A histidine at the end of a helix marks this site on the short chain dehydrogenase from Kingella potus. Beside it lie nonpolar side chains, a second helix and the target's C-terminal tail. The binder is a 122-residue nanobody.

Target sequence: MLVIIGGSGMLFAASQTLTEHSQTQVLLCGRQQARYQAILTAFEHAEFFPFDFSQAKSYAALAEKLNQQTQPISLLAWIHSPYYPHLLKLLDEIKPLLKKAYLVKGTSSNPLPQALMNDFPLTVIQLGKHTSENRWLTHQEISQQVLEAVAGKQAV

Starting nanobody: QVQLQESGGGLVQAGGSLRLSCAASGNVSRIFRTGWYRQAPGKEREFVAGILIFGGTDYADSVKGRFTISRDNAKNTVYLQMNSLKPEDTAVYYCAVNLTFGEFRGRNADYWGQGTQVTVSS

Folding the sequences together gives this model.
């Protein structure tokens, strides 16, 4: 199962492409189902889950749903950095099922808690890294960077 | 359904160059990754290079710096530029596609081309 948190705005193109090309069920987490409707209509393996990244109870409800799964979980998150402690608790509660986590991180985000970096199979996708021109990335460029990290190089 | 047609193989002297083409037809919008593989006589087929639909690339260590994978979206064609060719590069080269993301190097592709022979003479 692929879980996407914060995929309805800047990362919408990434969410759509990952959902289209996923072999597994995709869980699209957010406050507004309508923002994902194009994806939900197009792909039967996509499901919406009501989720507010600012509310600890949303993470607990998500952990409960995910712990009903028997398949490995991969997670992609774009969340406001003061709520990283809630993400840490979620990852700890699903740890036996967690295959991989990807955290998109902005240039002005709070530092990651050391436990997030050390205790989980977490990859940080740092936005604005690798720009050769002194400009803002477009939403398409950001989504491409996320797709390359999530679906990119995997040596076996 | 996706159909793949390789071209551009042939005989070349060591140190020479070739460009392989992989033209895709059918449900090409469903392609996530296109890869090149090769099989020398008496050896297992091995990964050479791959390109994601958004341009991310990957190379086998044996070809890094010599081979370049690229894509022309308008033609639905993926290219493998092979420079500084060595006799060890002699193989049948296969184009292959994956419709879904995941580990690619050890995973079977969803569709395969018929292959094109590359022969590098010393």
């Amino acid at each position: 199962m692929l879980v996407i948190i914060g995929g309805s705005g800047m990362l919408f193109a990434a969410s759509q492409t990952l959902t289209e090309h996923s072999q597994t069920q995709v869980l699209l987490c957010g406050r507004q189902q309508a923002r994902y409707q194009a994806i939900l209509t197009a792909f039967e393996h996509a499901e919406f889950f009501p989720f507010d990244f600012s509310q600890a109870k949303s993470y607990a409800a998500l952990a409960e749903k995910l712990n009903q799964q028997t398949q490995p979980i991969s997670l992609l998150a774009w969340i406001h950095s003061p709520y990283y402690p809630h993400l840490l608790k979620l990852l700890d509660e699903i740890k036996p099922l967690l295959k991989k986590a990807y955290l998109v991180k902005g240039t002005s985000s709070n530092p990651l808690p050391q436990a997030l970096m050390n205790d989980f199979p977490l990859t940080v996708i740092q936005l604005g890294k690798h720009t050769s021109e002194n400009r803002w990335l477009t939403h398409q460029e950001i989504s491409q960077q996320v797709l390359e990290a999530v679906a990119g190089k995997q040596a076996v | 359904q996706v159909q793949l047609q390789e071209s551009g193989g042939g005989l070349v002297q060591a140190g020479g160059s070739l460009r392989l083409s992989c033209a895709a037809s059918g449900n090409v919008s469903r392609i996530f990754r296109t890869g090149w593989y090769r099989q020398a006589p008496g050896k297992e087929r091995e990964f050479v290079a791959g390109i994601l639909i958004f341009g991310g690339t990957d190379y086998a260590d044996s070809v890094k710096g010599r081979f370049t994978i690229s894509r022309d979206n308008a033609k639905n064609t993926v290219y493998l530029q092979m420079n500084s060719l060595k006799p060890e590069d002699t193989a049948v080269y296969y184009c292959a596609v994956n419709l879904t993301f995941g580990e690619f190097r050890g995973r079977n592709a969803d569709y395969w081309g018929q292959g094109t022979q590359v022969t590098v003479s010393s």

Numbering runs sequentially along each chain, without an antibody scheme. All structures and outcomes are computed predictions, unconfirmed by experiment.

Initially, binder Phe32 (CDR1), Ile53 (CDR2), Thr100 and Phe101 (both CDR3) surround target His21. Each design edits the template, meaning the best nanobody so far.

## Design 1: positions 56, 101 and 105

Together, p.Gly56Ser, p.Phe101Trp and p.Arg105Tyr are expected to help. In CDR2, Ser56 supplies a hydrogen bond to target Glu148, which glycine only grazed. Trp101 keeps the backbone pairing with target His21, reaches Leu2 and Val150, and hydrogen-bonds to the Leu18 backbone. Its larger ring and NH donor plausibly suit this nonpolar patch, although no edit is isolated. Tyr105, in CDR3, merely brushes the target's tail. All three edits enter the template.

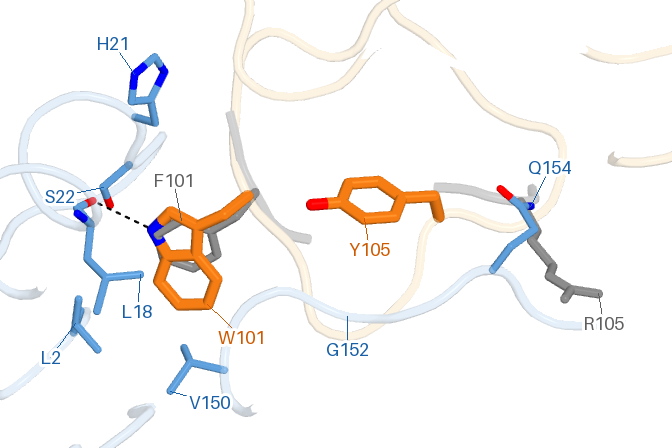
The edits p.Phe101Trp and p.Arg105Tyr, with old side chains gray, new ones orange, and target residues including Leu18, His21 and Gln154 blue. Throughout, dashed lines are the polar contacts of just the one model drawn; some don't hold up in repeat predictions, and the text doesn't count them.

## Design 2: position 100

The edit p.Thr100Ser is predicted to be neutral. Threonine rests against target His21 and Gln23 and hydrogen-bonds to Gln23. Serine still lies against Gln23 but bonds to the His21 backbone, suggesting that either small hydroxyl side chain can serve. The template keeps Thr100.

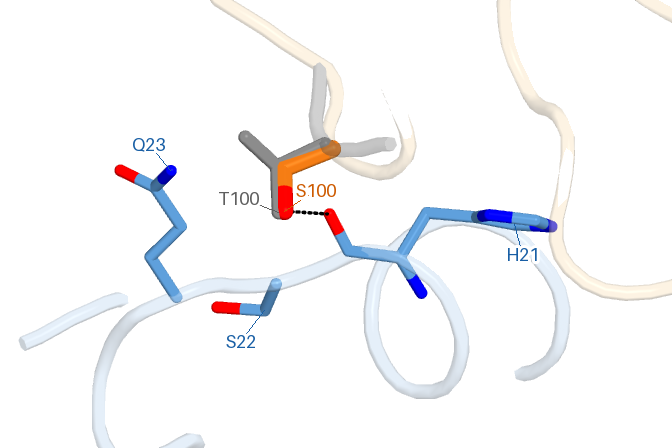
The edit p.Thr100Ser beside target His21, Ser22 and Gln23.

## Design 3: position 53

With p.Ile53Leu, predicted binding is weaker. Isoleucine skims target His21, and leucine makes similarly light contact with Thr17 and His21. The binder even gains contacts elsewhere, so the contacts do not explain the decline. Ile53 stays.

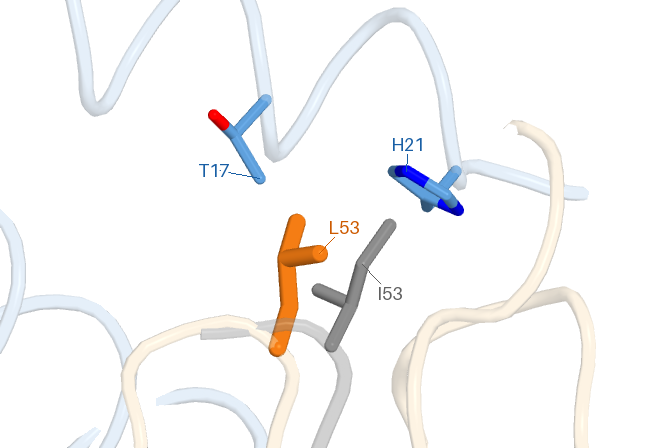
The edit p.Ile53Leu beside target Thr17 and His21.

## Design 4: positions 52, 105 and 107

The combination of p.Leu52Ser, p.Tyr105Arg and p.Arg107Glu scores far below the template. The original residues, in CDR2 and CDR3, lightly touch the target between Ala151 and Gln154. The variant cannot be placed reliably, leaving its contacts and the responsible edit unknown. None is kept.

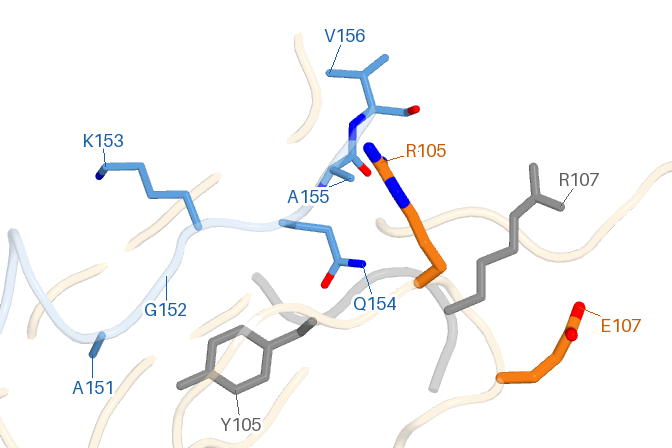
The edits p.Tyr105Arg and p.Arg107Glu, overlaid on the template's pose, with target Ala151 through Val156.

## Design 5: position 33

In CDR1, p.Arg33Leu is expected to hurt. Arginine hydrogen-bonds to target Gln154, whereas leucine has no side-chain donor and only grazes Ala151. Binder Phe32 and Phe47 also lose their packing against target Ala151 and Gln154, respectively. These losses may outweigh the packing gained elsewhere, and Arg33 remains.

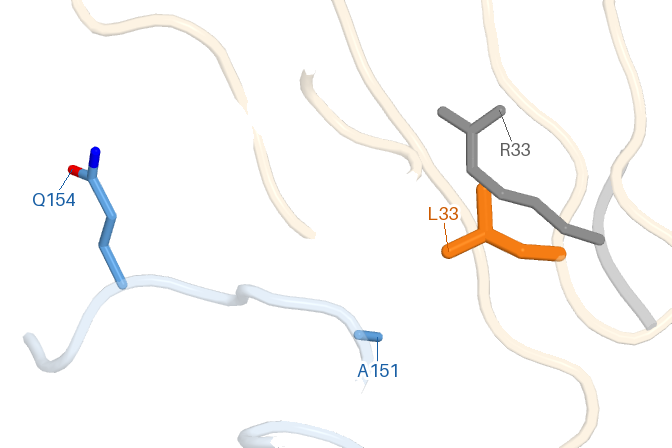
The edit p.Arg33Leu with target Ala151 and Gln154.

## Design 6: positions 30, 52 and 106

With p.Arg30Lys, p.Leu52Phe and p.Gly106Ala, predicted binding is stronger. Where leucine scarcely reached target Ala151, Phe52 lies against Gly152. Glycine leaves its backbone accessible, which may suit a flat aromatic ring.

In CDR1, Lys30 touches target His21 as lightly as arginine did. In CDR3, Ala106 loses glycine's backbone hydrogen bond to target Gln154. Binder Arg33 loses its bond to that residue too, so it appears dispensable here. All three edits are carried forward.

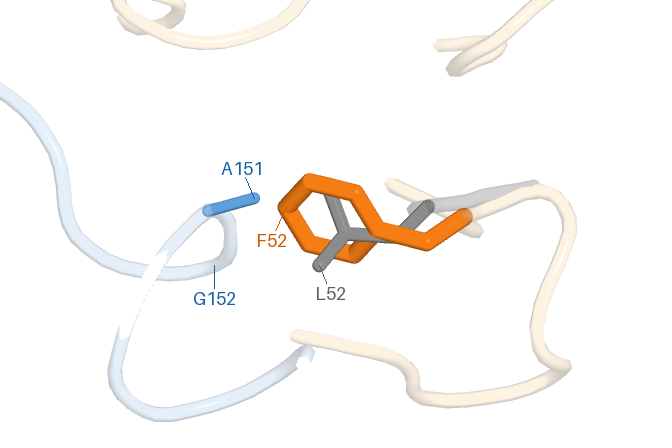
The edit p.Leu52Phe beside target Ala151 and Gly152.

## Design 7: positions 30, 53 and 99

Combining p.Lys30Ser, p.Ile53Phe and p.Leu99Thr is predicted to be strongly deleterious. Ser30 remains at the fringe of target His21, and Thr99 in CDR3 preserves leucine's backbone hydrogen bond to it. Phe53 presses against target Thr17, previously a light contact, while binder Tyr105 loses its packing against Gln154. This design alone cannot apportion the damage, and the template is unchanged.

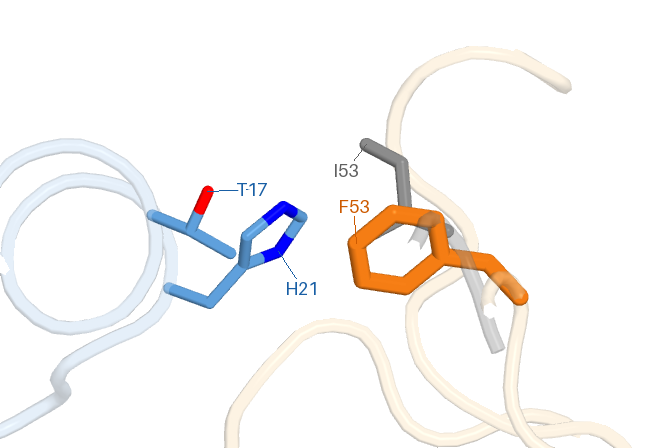
The edit p.Ile53Phe with target Thr17 and His21.

## Design 8: position 99

Alone, p.Leu99Thr scores above the template. The backbone hydrogen bond to target His21 persists, and binder Ile53 now settles against that histidine. The smaller, beta-branched threonine may act indirectly, by adjusting how the loops sit. Thr99 joins the template, and suspicion for Design 7 falls on its other edits.

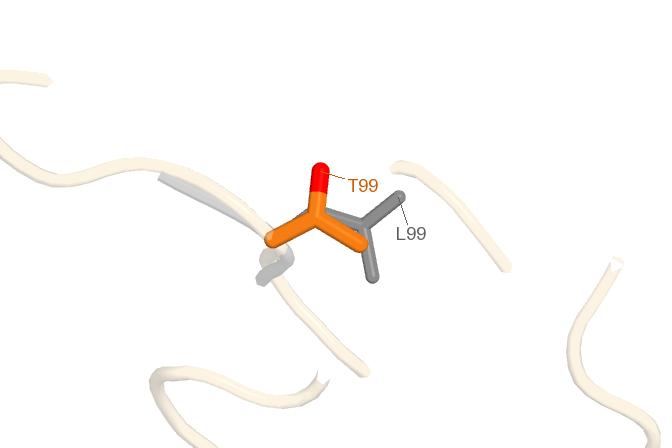
The edit p.Leu99Thr, with no target residue near enough to be drawn.

## Design 9: position 52

The reversion p.Phe52Leu makes predicted binding much weaker. Ring packing against target Gly152 gives way to glancing contacts with Glu148, Ala151 and Gly152. Binder Glu103 also loses its hydrogen bond to target Gln23, and binder Phe104 its packing against Ala155. This single edit shows the value of Phe52, which may steady the wider interface and is retained.

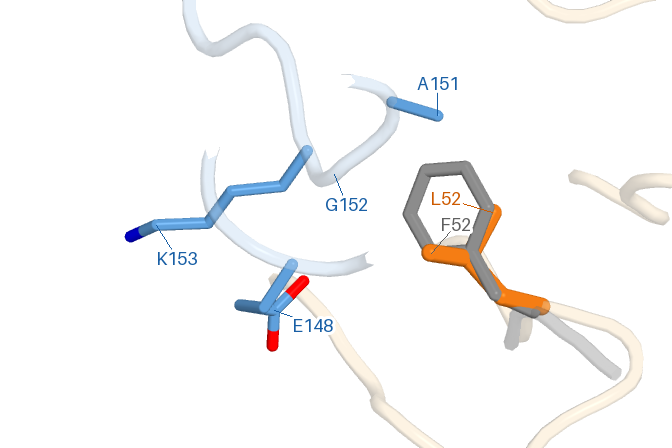
The edit p.Phe52Leu with target Glu148, Ala151, Gly152 and Lys153.

## Design 10: positions 100, 108 and 109

The CDR3 edits p.Thr100Ser, p.Asn108Asp and p.Ala109Lys are together expected to hurt greatly. Neither Asn108 nor Ala109 consistently touches the target, and the variant has no dependable pose to interpret. Since Ser100 was neutral on an earlier template, the new charges may disturb the loop's shape. The edits are dropped.

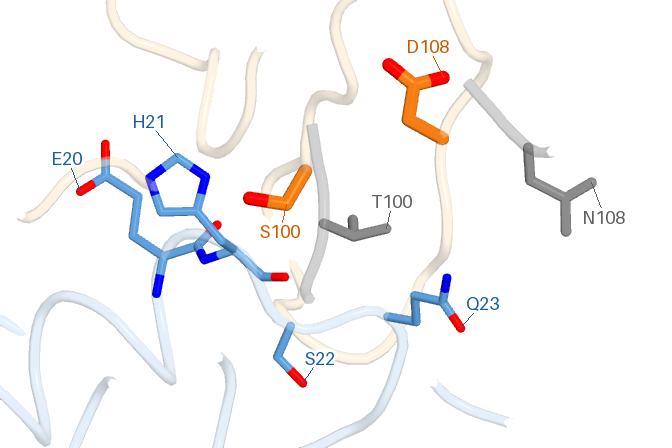
The edits p.Thr100Ser and p.Asn108Asp, overlaid on the template's pose, with target Glu20 through Gln23.

## Design 11: position 53

By itself, p.Ile53Phe scores far below the template. The side chain trades packing against target His21 for Thr17. Binder Glu103 exchanges its hydrogen bond to target Gln23 for a salt bridge with target Lys99, and binder Phe104 no longer rests on Ala155. Because leucine also scored lower, this position seems to need isoleucine's shape as well as its hydrophobicity. Ile53 is kept.

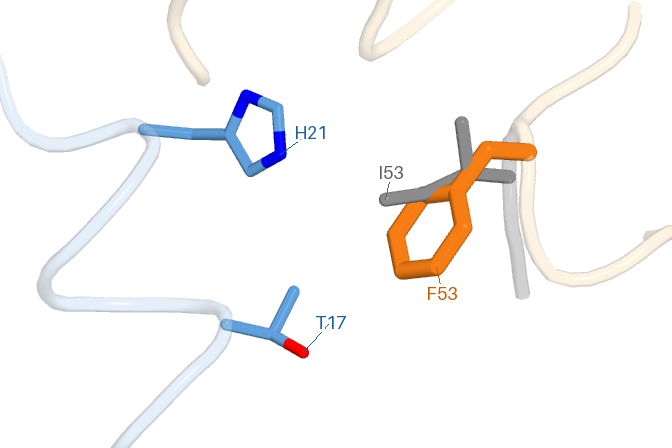
The edit p.Ile53Phe near target Thr17 and His21.

## Design 12: position 30

The edit p.Lys30Ser is predicted to be deleterious. Serine gains a backbone hydrogen bond to target His21, which lysine only brushes, but binder Glu103 again leaves target Gln23 for target Lys99. A local gain may thus be outweighed by rearrangement elsewhere. Lys30 stays.

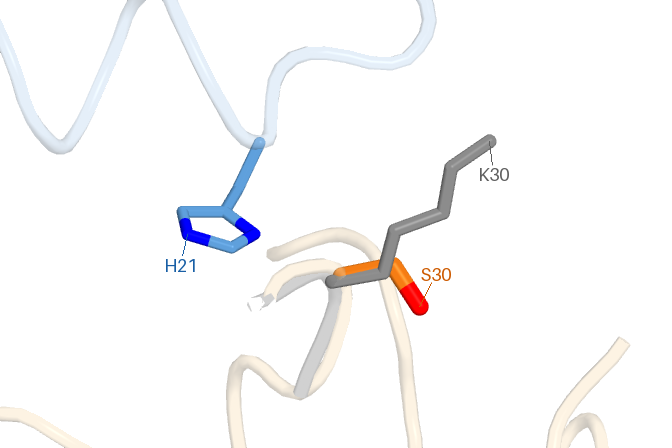
The edit p.Lys30Ser beside target His21.

## Design 13: positions 33, 52 and 100

With p.Arg33Leu, p.Phe52Leu and p.Thr100Ser, predicted binding is far weaker. The nanobody shifts, and Leu52 meets target Glu148 and Ala151 instead of Gly152. Ser100 keeps the bond to target Gln23 but no longer packs against His21, a contact binder Ile53 also loses. Neither residue at position 33 holds a stable target contact. The result agrees with the earlier penalties for each leucine, and nothing is adopted.

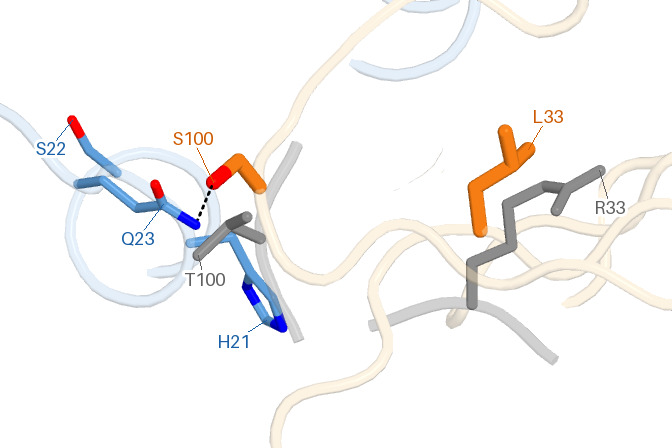
The edits p.Thr100Ser and p.Arg33Leu with target His21, Ser22 and Gln23.

## Design 14: positions 30, 52 and 53

Joining p.Lys30Ser, p.Phe52Leu and p.Ile53Phe is expected to hurt severely. The template's Phe52 and Ile53 lie against target Gly152 and His21, but the variant's placement is too uncertain for comparison. Each edit scored lower alone, and combining them brings no rescue. The template stands.

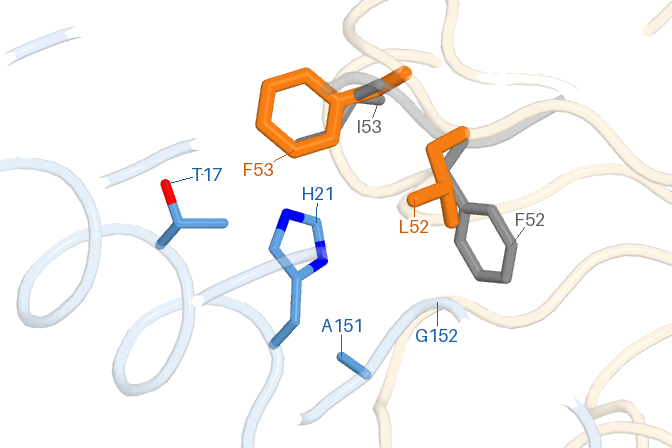
The edits p.Phe52Leu and p.Ile53Phe with target Thr17, His21, Ala151 and Gly152.

## Design 15: positions 30, 53 and 105

The design carrying p.Lys30Arg, p.Ile53Phe and p.Tyr105His scores below the template. Arg30, like lysine, skims target His21, and Phe53 again moves from His21 to Thr17. His105 rests on target Ala155, giving up tyrosine's hydrogen bond to the Ala151 backbone and its packing against Gln154. Binder Arg33, Tyr37 and Phe47 engage Gln154 instead, perhaps explaining why the penalty is smaller than for Phe53 alone. These edits are not kept.

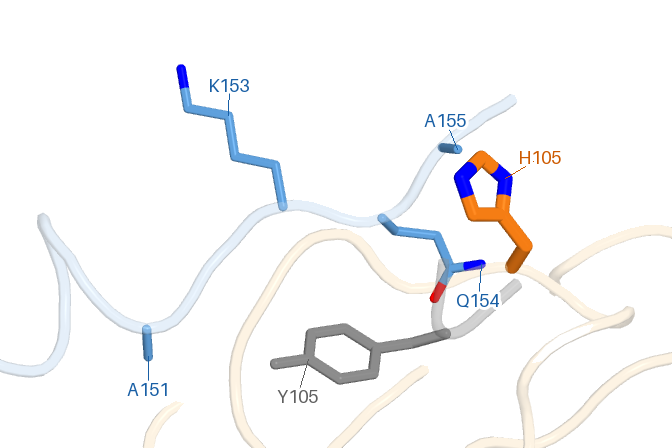
The edit p.Tyr105His with target Ala151, Lys153, Gln154 and Ala155.

## The resulting nanobody

Design 8 is the best overall, with predicted binding far stronger than at the start and a confidently modelled interface. It carries p.Arg30Lys, p.Leu52Phe, p.Gly56Ser, p.Leu99Thr, p.Phe101Trp, p.Arg105Tyr and p.Gly106Ala.

Final sequence: QVQLQESGGGLVQAGGSLRLSCAASGNVSKIFRTGWYRQAPGKEREFVAGIFIFGSTDYADSVKGRFTISRDNAKNTVYLQMNSLKPEDTAVYYCAVNTTWGEFYARNADYWGQGTQVTVSS

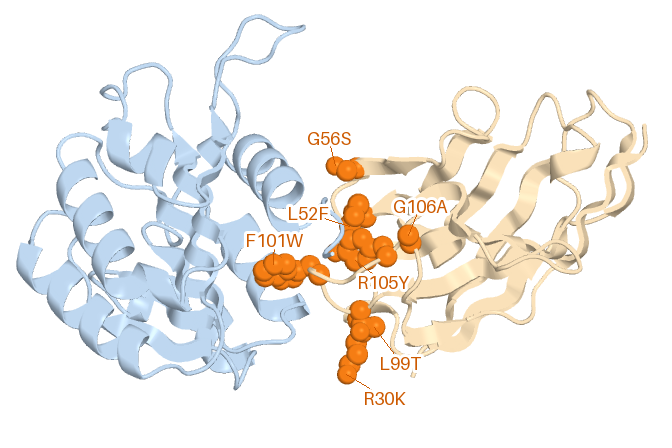
The final complex, with the target pale blue, the binder pale orange, and side chains that differ from the start as orange spheres.

The predictions favor a binder that encloses target His21 with Phe32, Ile53, Thr100 and Trp101, secured by backbone hydrogen bonds from positions 99 and 101. Trp101 also covers the nonpolar patch around target Leu18 and Val150. Binder Phe54 and Ser56 hold the helix bearing Glu148, while Glu103 through Ala106 follow the target's tail. Support for Ser56, Trp101, Tyr105 and Ala106 comes only from grouped edits.

Single edits favor an aromatic ring at binder position 52 against target Gly152, isoleucine at 53, threonine over leucine at 99, and either threonine or serine at 100. The predictions argue against leucine at 33, 52 or 53, phenylalanine at 53 and serine at 30, even where these create new contacts.